Mutating a minibinder against a Lentzea DUF5753 protein

The target was a DUF5753 domain-containing protein from Lentzea, possibly a single domain of it.

Target sequence: MNVVHGLLQAPDYIPYVVHASSKLSADERPTVISNRIARQMTVLDGYRTVTIYMHEQALRLPVGSPEIMAEQYHHLLRLSVRPYLTIRVVPTAFGPHAGLAGDFDLLKFKKIPPIVYVESEGANVFLEDQPSVGLYDTALMSLGRAALDEAQTRKLITDIIGEEFQHGQVAEE

The starting design was a 65-residue minibinder: MSDYLTVQIGDVELTIPESTSNESLDAIIDRYAGMAREAEREQGLDLAADKAALRDFRRALRKPQ

The site centered on two target strands, around Thr51 and Leu106, each paired with a binder strand. Two binder helices lay against the neighboring surface. Every structure and outcome here was computed, and none was measured. Each variant was compared with the parent, the best design up to that point.

1. The first variant combined binder Pro17 to Trp and Pro64 to Ala. Pro17, in the second strand, rested against target Asp103, while Pro64, in the tail, grazed target Asn35 and Arg39. Predicted affinity fell sharply. No reliable complex emerged, and the two effects could not be separated.

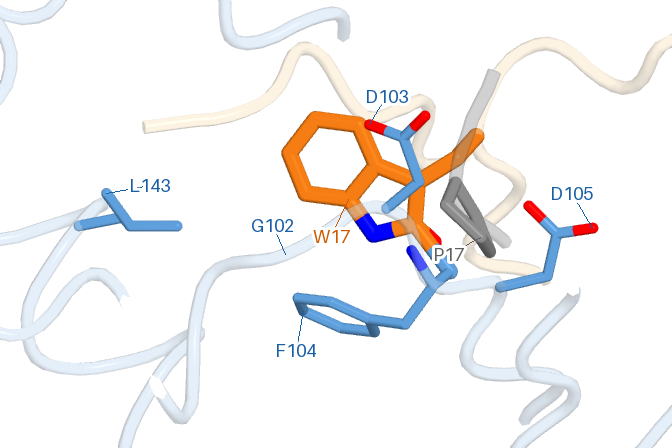
Binder Pro17 to Trp near target Asp103 and Phe104, with the old side chain gray, the new one orange and target residues blue. The close-ups each come from a single predicted structure, whose polar contacts are dashed; the discussion ignores those that don't recur across predictions.

2. Binder Pro17 to Tyr changed only the residue beside target Asp103. The variant scored far below the parent. Its placement was uncertain, perhaps because the ring was too bulky or because proline's backbone constraint was gone.

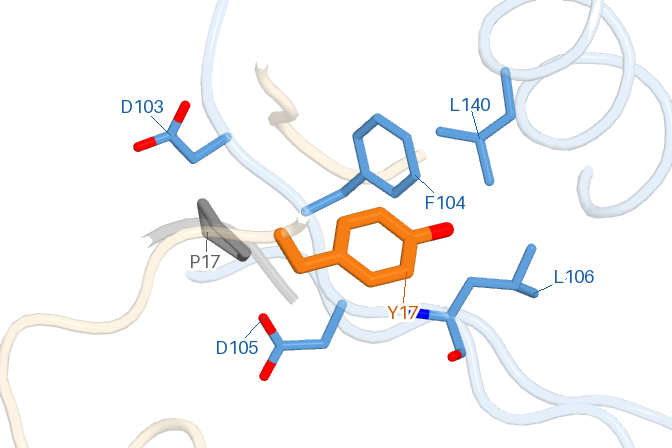
Binder Pro17 to Tyr near target Asp103, Phe104 and Asp105.

3. Binder Pro17 to Val put a compact, strand-friendly residue at the same contact with target Asp103. It too underperformed badly in silico. With large and small replacements all leaving the complex ill-defined, proline's rigidity seemed a likelier explanation than size.

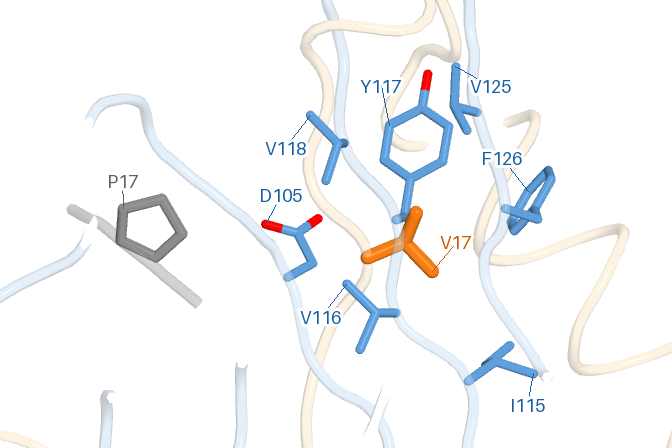
Binder Pro17 to Val, shown with target Asp105, Tyr117 and Val118.

4. Binder Met35 to Arg replaced a first-helix residue that lay against target Ile115. Predicted affinity rose, and this variant became the parent. Arg35 formed a salt bridge with target Glu128, suggesting that a positive charge suited this acidic neighbor. Binder Ser24 also gained a hydrogen bond to target Asp105.

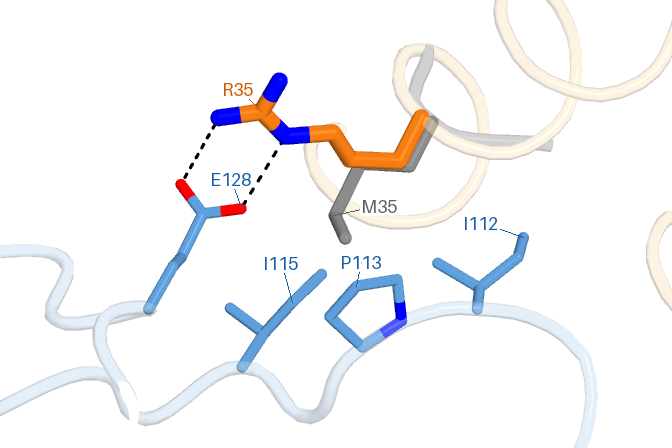
Binder Met35 to Arg near target Ile115 and Glu128.

5. Binder Arg31 to Pro and Ala39 to Gly both altered the first helix. Arg31 touched target Ile115 and Phe126 and paired with Glu128, while Ala39 touched target Ile112. The combination was computed to be very unfavorable. No dependable binding mode remained; proline and glycine both destabilize helices, so either could have been responsible.

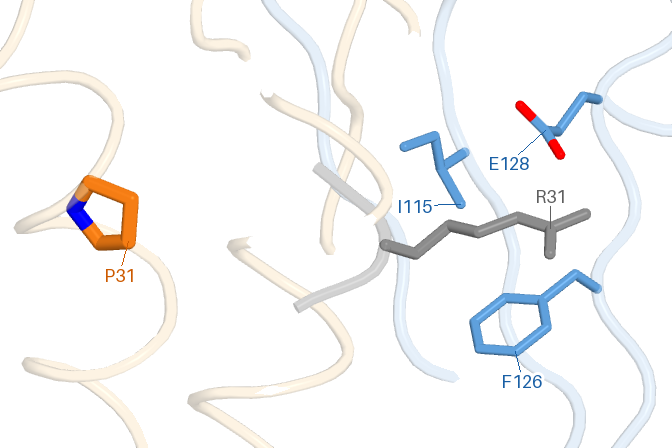
Binder Arg31 to Pro near target Ile115, Phe126 and Glu128.

6. Binder Phe57 to Lys changed a second-helix residue that leaned on target Arg48. It was predicted to be very harmful. The binder could not be placed with confidence, possibly because a ring able to pack against arginine had given way to a repelling charge.

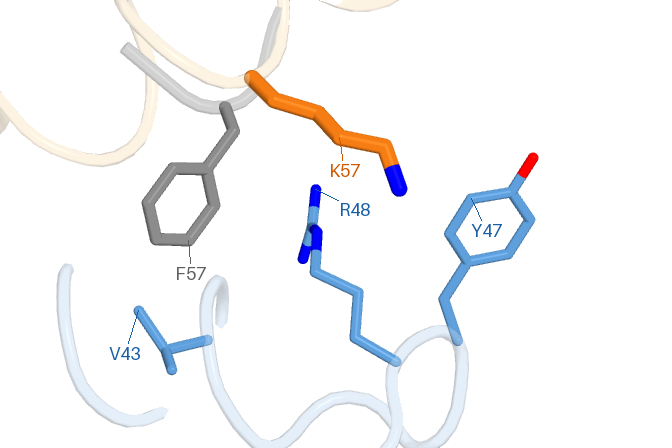
Binder Phe57 to Lys near target Val43, Tyr47 and Arg48.

7. Binder Leu47 to Arg altered the loop between the helices, where leucine nestled against target Phe109 and Ile112. The variant scored far below the parent. Arg47 only brushed target Lys111, and binder Tyr4 lost its hydrogen bond to the target Phe104 backbone. A charge probably fitted this greasy patch poorly.

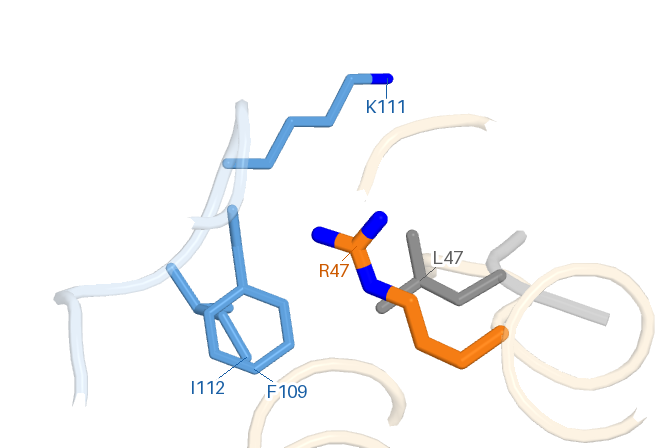
Binder Leu47 to Arg near target Phe109, Lys111 and Ile112.

8. Binder Leu47 to Gln offered target Phe109 and Ile112 a neutral polar side chain instead. Predicted affinity again dropped steeply. The complex was poorly defined, and the two results together suggested that losing hydrophobic character mattered more than adding charge.

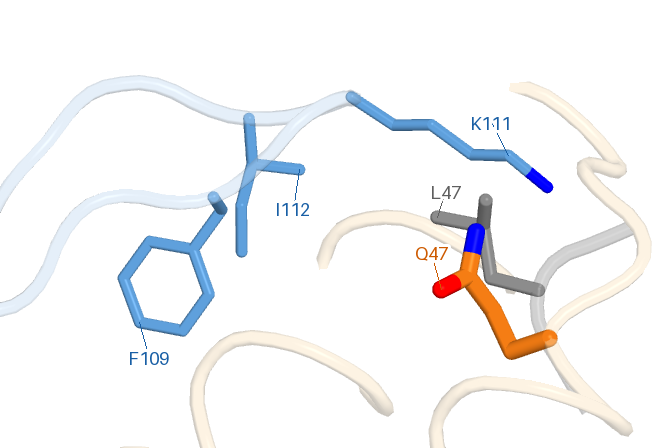
Binder Leu47 to Gln near target Phe109, Lys111 and Ile112.

9. Binder Ser24 to Arg enlarged a first-helix residue that touched target Tyr117 and hydrogen-bonded to Asp105 and Glu119. The variant underperformed in silico. Arg24 made a salt bridge with target Asp105 and hydrogen bonds to Asn124 and the Tyr117 backbone. However, binder Asp11, Leu47 and Asp50 all left target Phe109, so the larger side chain may have shifted the binder.

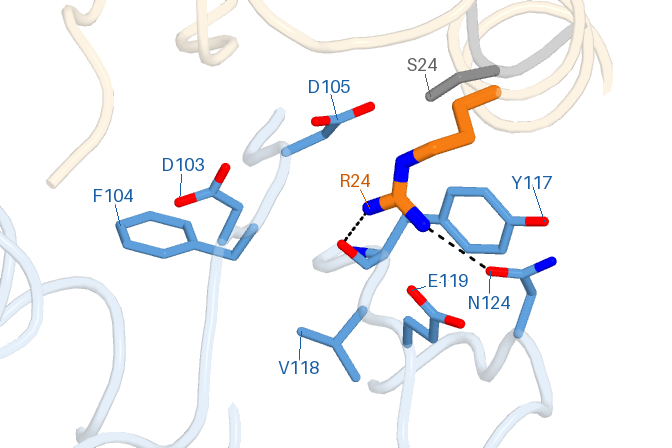
Binder Ser24 to Arg near target Asp105, Tyr117, Glu119 and Asn124.

10. Binder Thr6 to Val and Ile16 to Lys changed one residue in each strand. Thr6 paired through its backbone with target Thr51, and Ile16 sat against target Asp105. Together they were predicted to be very harmful. With no trustworthy complex to inspect, neither mutation could be singled out.

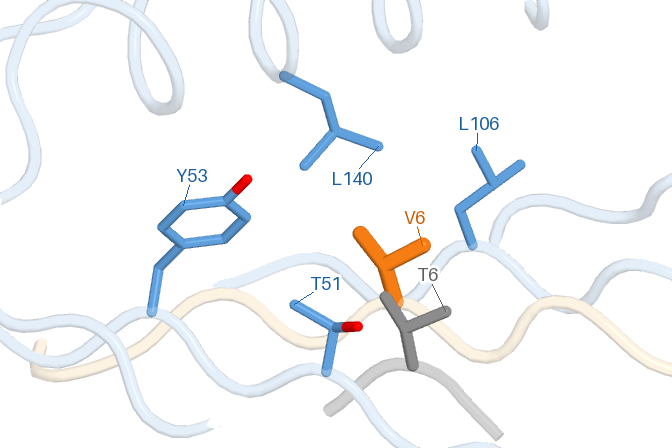
Binder Thr6 to Val near target Thr51 and Tyr53.

11. Binder Arg31 to Tyr replaced the residue that contacted target Ile115 and Phe126 and formed a salt bridge with Glu128. It outperformed the parent in silico and took its place. Tyr31 packed against all three and hydrogen-bonded to Glu128. Its ring probably suited the hydrophobic pair, while binder Arg35 could still supply a positive charge.

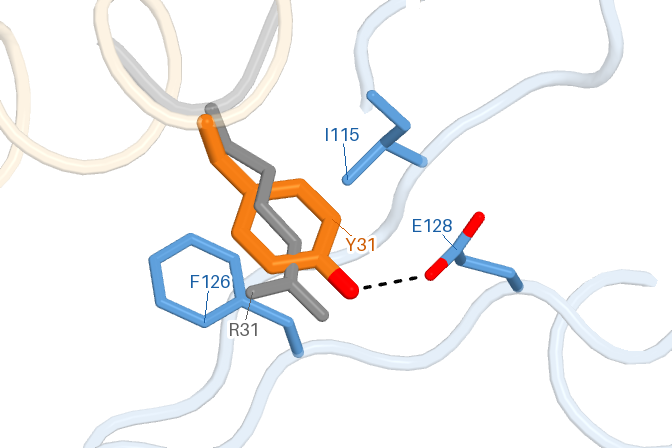
Binder Arg31 to Tyr near target Ile115, Phe126 and Glu128.

12. Binder Arg62 to Lys was a conservative change in the tail, which here only skimmed target Arg39. It was computed to be strongly unfavorable. Lys62 made no lasting target contact, and binder Ile28 lost touch with target Ile115. These small differences did not explain so large a drop.

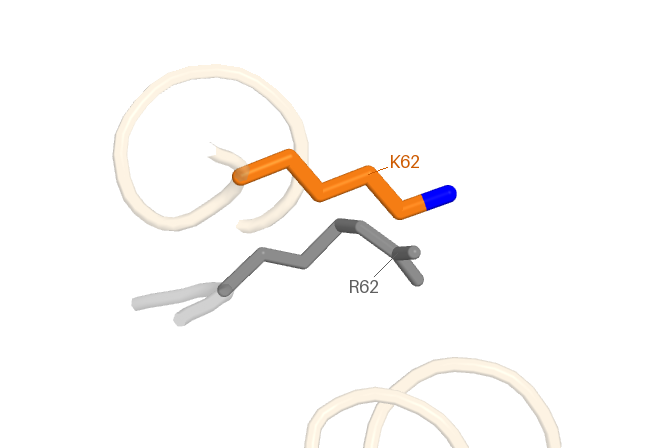
Binder Arg62 to Lys, with no target residue near enough to be drawn.

13. Binder Gln8 to Thr altered a first-strand residue held to target Thr49 through its backbone. The mutation was predicted to be harmless, and the parent was kept. Thr8 preserved the strand pairing, which probably depended little on this side chain.

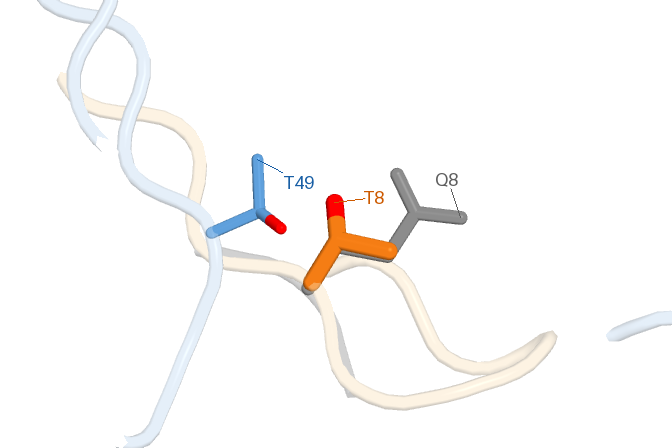
Binder Gln8 to Thr beside target Thr49.

14. Binder Ile28 to Val shortened a first-helix residue lying among target Asp105, Leu107, Ile115 and Tyr117. Predicted affinity hardly moved, and Ile28 stayed. Val28 reached only Tyr117, but binder Tyr32 gained contacts with target Leu107 and Pro113, which may have compensated.

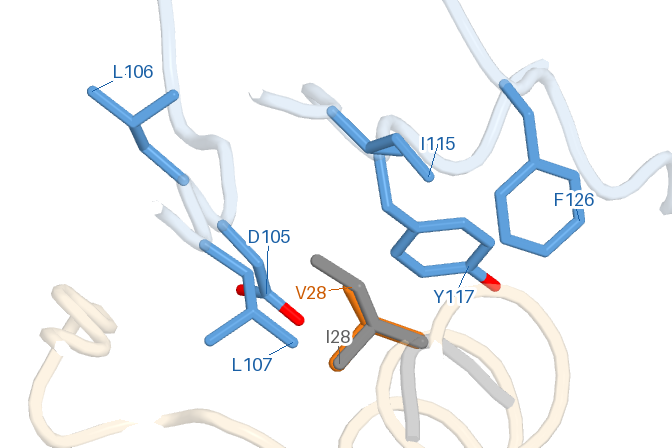
Binder Ile28 to Val near target Leu107, Ile115 and Tyr117.

15. Binder Tyr32 to His put a smaller ring where the first helix met target Phe109 and Ile112. The variant scored level with the parent and was not adopted. His32 kept only the Phe109 contact, suggesting that tyrosine's full bulk was dispensable.

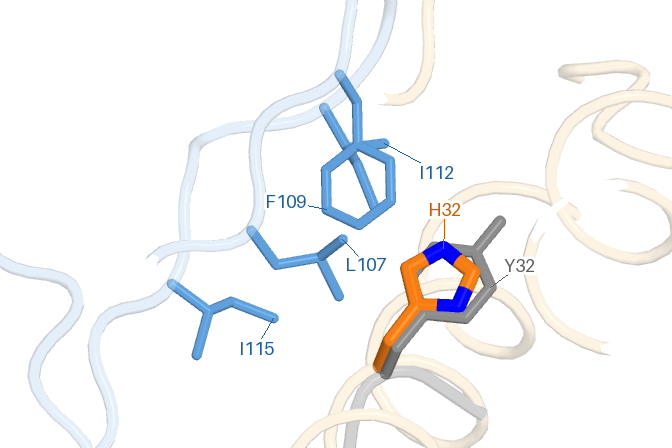
Binder Tyr32 to His near target Phe109 and Ile112.

16. Binder Thr15 to Ser came with Tyr32 to Gln. Thr15 paired with the target Leu106 backbone and touched Leu140, while Tyr32 lay on target Phe109 and Ile112. The pair was predicted to be helpful, and both entered the parent. Ser15 kept the pairing but left Leu140, which binder Tyr4 now touched. Gln32 contacted target Leu107, Phe109, Ile112 and Ile115 and hydrogen-bonded to the Pro113 backbone. Its flexible amide side chain may have fitted better, though neither mutation was tested alone.

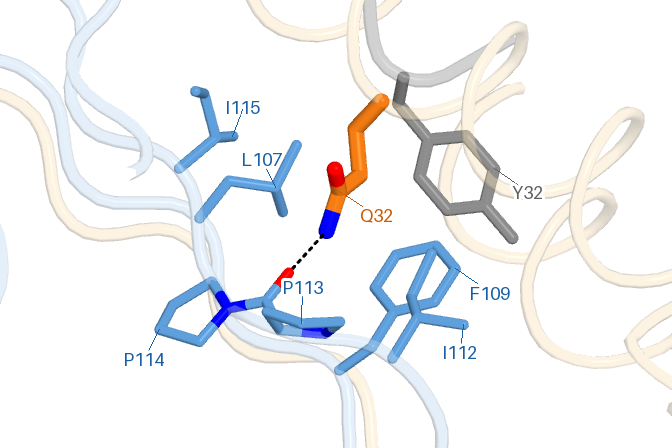
Binder Tyr32 to Gln near target Leu107, Phe109, Ile112, Pro113 and Ile115.

17. Binder Tyr4 to Leu changed a first-strand residue that paired with target Tyr53, touched Phe104, Leu140 and Leu143, and hydrogen-bonded to the Phe104 backbone. Predicted affinity fell a long way. Leu4 kept the pairing and both leucine contacts but lost Phe104 entirely, so tyrosine's reach and hydroxyl probably mattered.

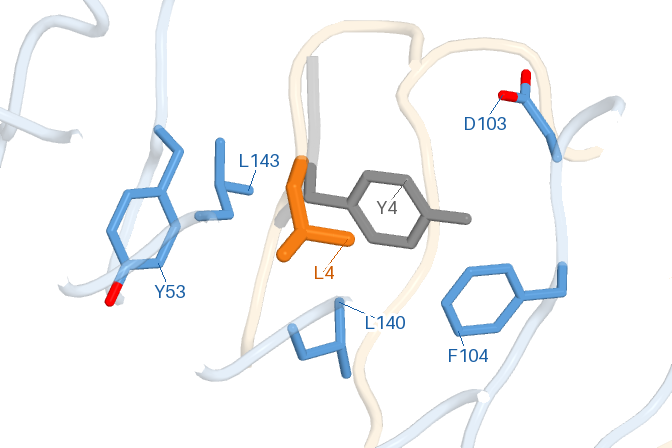
Binder Tyr4 to Leu near target Tyr53, Phe104, Leu140 and Leu143.

18. Binder Met1 to His was combined with Ala60 to Arg. The terminal Met1 rested on target Ala98 and Leu143, while Ala60, in the second helix, lightly touched target Arg39, Thr42, Val43 and Arg48. The variant scored below the parent. His1 moved to target His55, and Arg60 formed a salt bridge with target Asp45 but sat close to Arg48. Lost hydrophobic packing, charge repulsion or both could have been the cause.

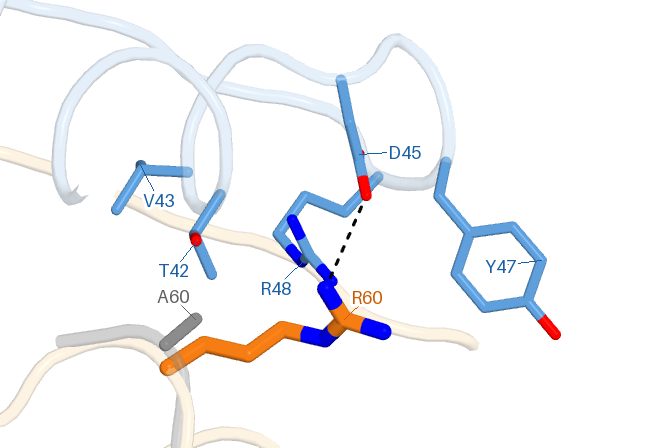
Binder Ala60 to Arg near target Asp45, Tyr47 and Arg48.

The best design was variant 16, which carried Thr15 to Ser, Arg31 to Tyr, Tyr32 to Gln and Met35 to Arg. It scored far above the starting design, and its predicted interface was confident.

Final sequence: MSDYLTVQIGDVELSIPESTSNESLDAIIDYQAGRAREAEREQGLDLAADKAALRDFRRALRKPQ

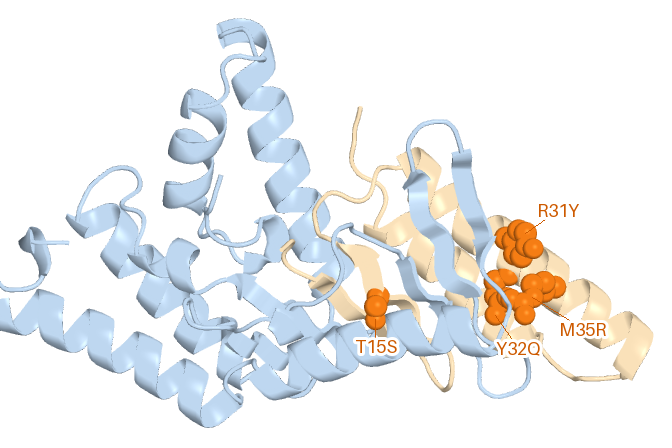
The final complex, with the target pale blue, the binder pale orange and side chains that differ from the start as orange spheres.

For this target, the predictions favored binder strands paired along target Thr49 to Tyr53 and Leu106 to Lys108, with tyrosine at binder position 4 reaching target Phe104 and proline at 17 beside target Asp103. On the first helix, they favored a small residue at 24, isoleucine or valine at 28, tyrosine at 31 against target Ile115 and Phe126, and arginine at 35 facing target Glu128. Glutamine at 32 was favored in combination with serine at 15. Binder Leu47, Phe57 and, for unclear reasons, Arg62 were best retained.

The predictions argued against polar residues at binder position 47, lysine at 57 near target Arg48, and probably helix-breaking residues in the first helix. A new salt bridge was not enough when packing was lost elsewhere.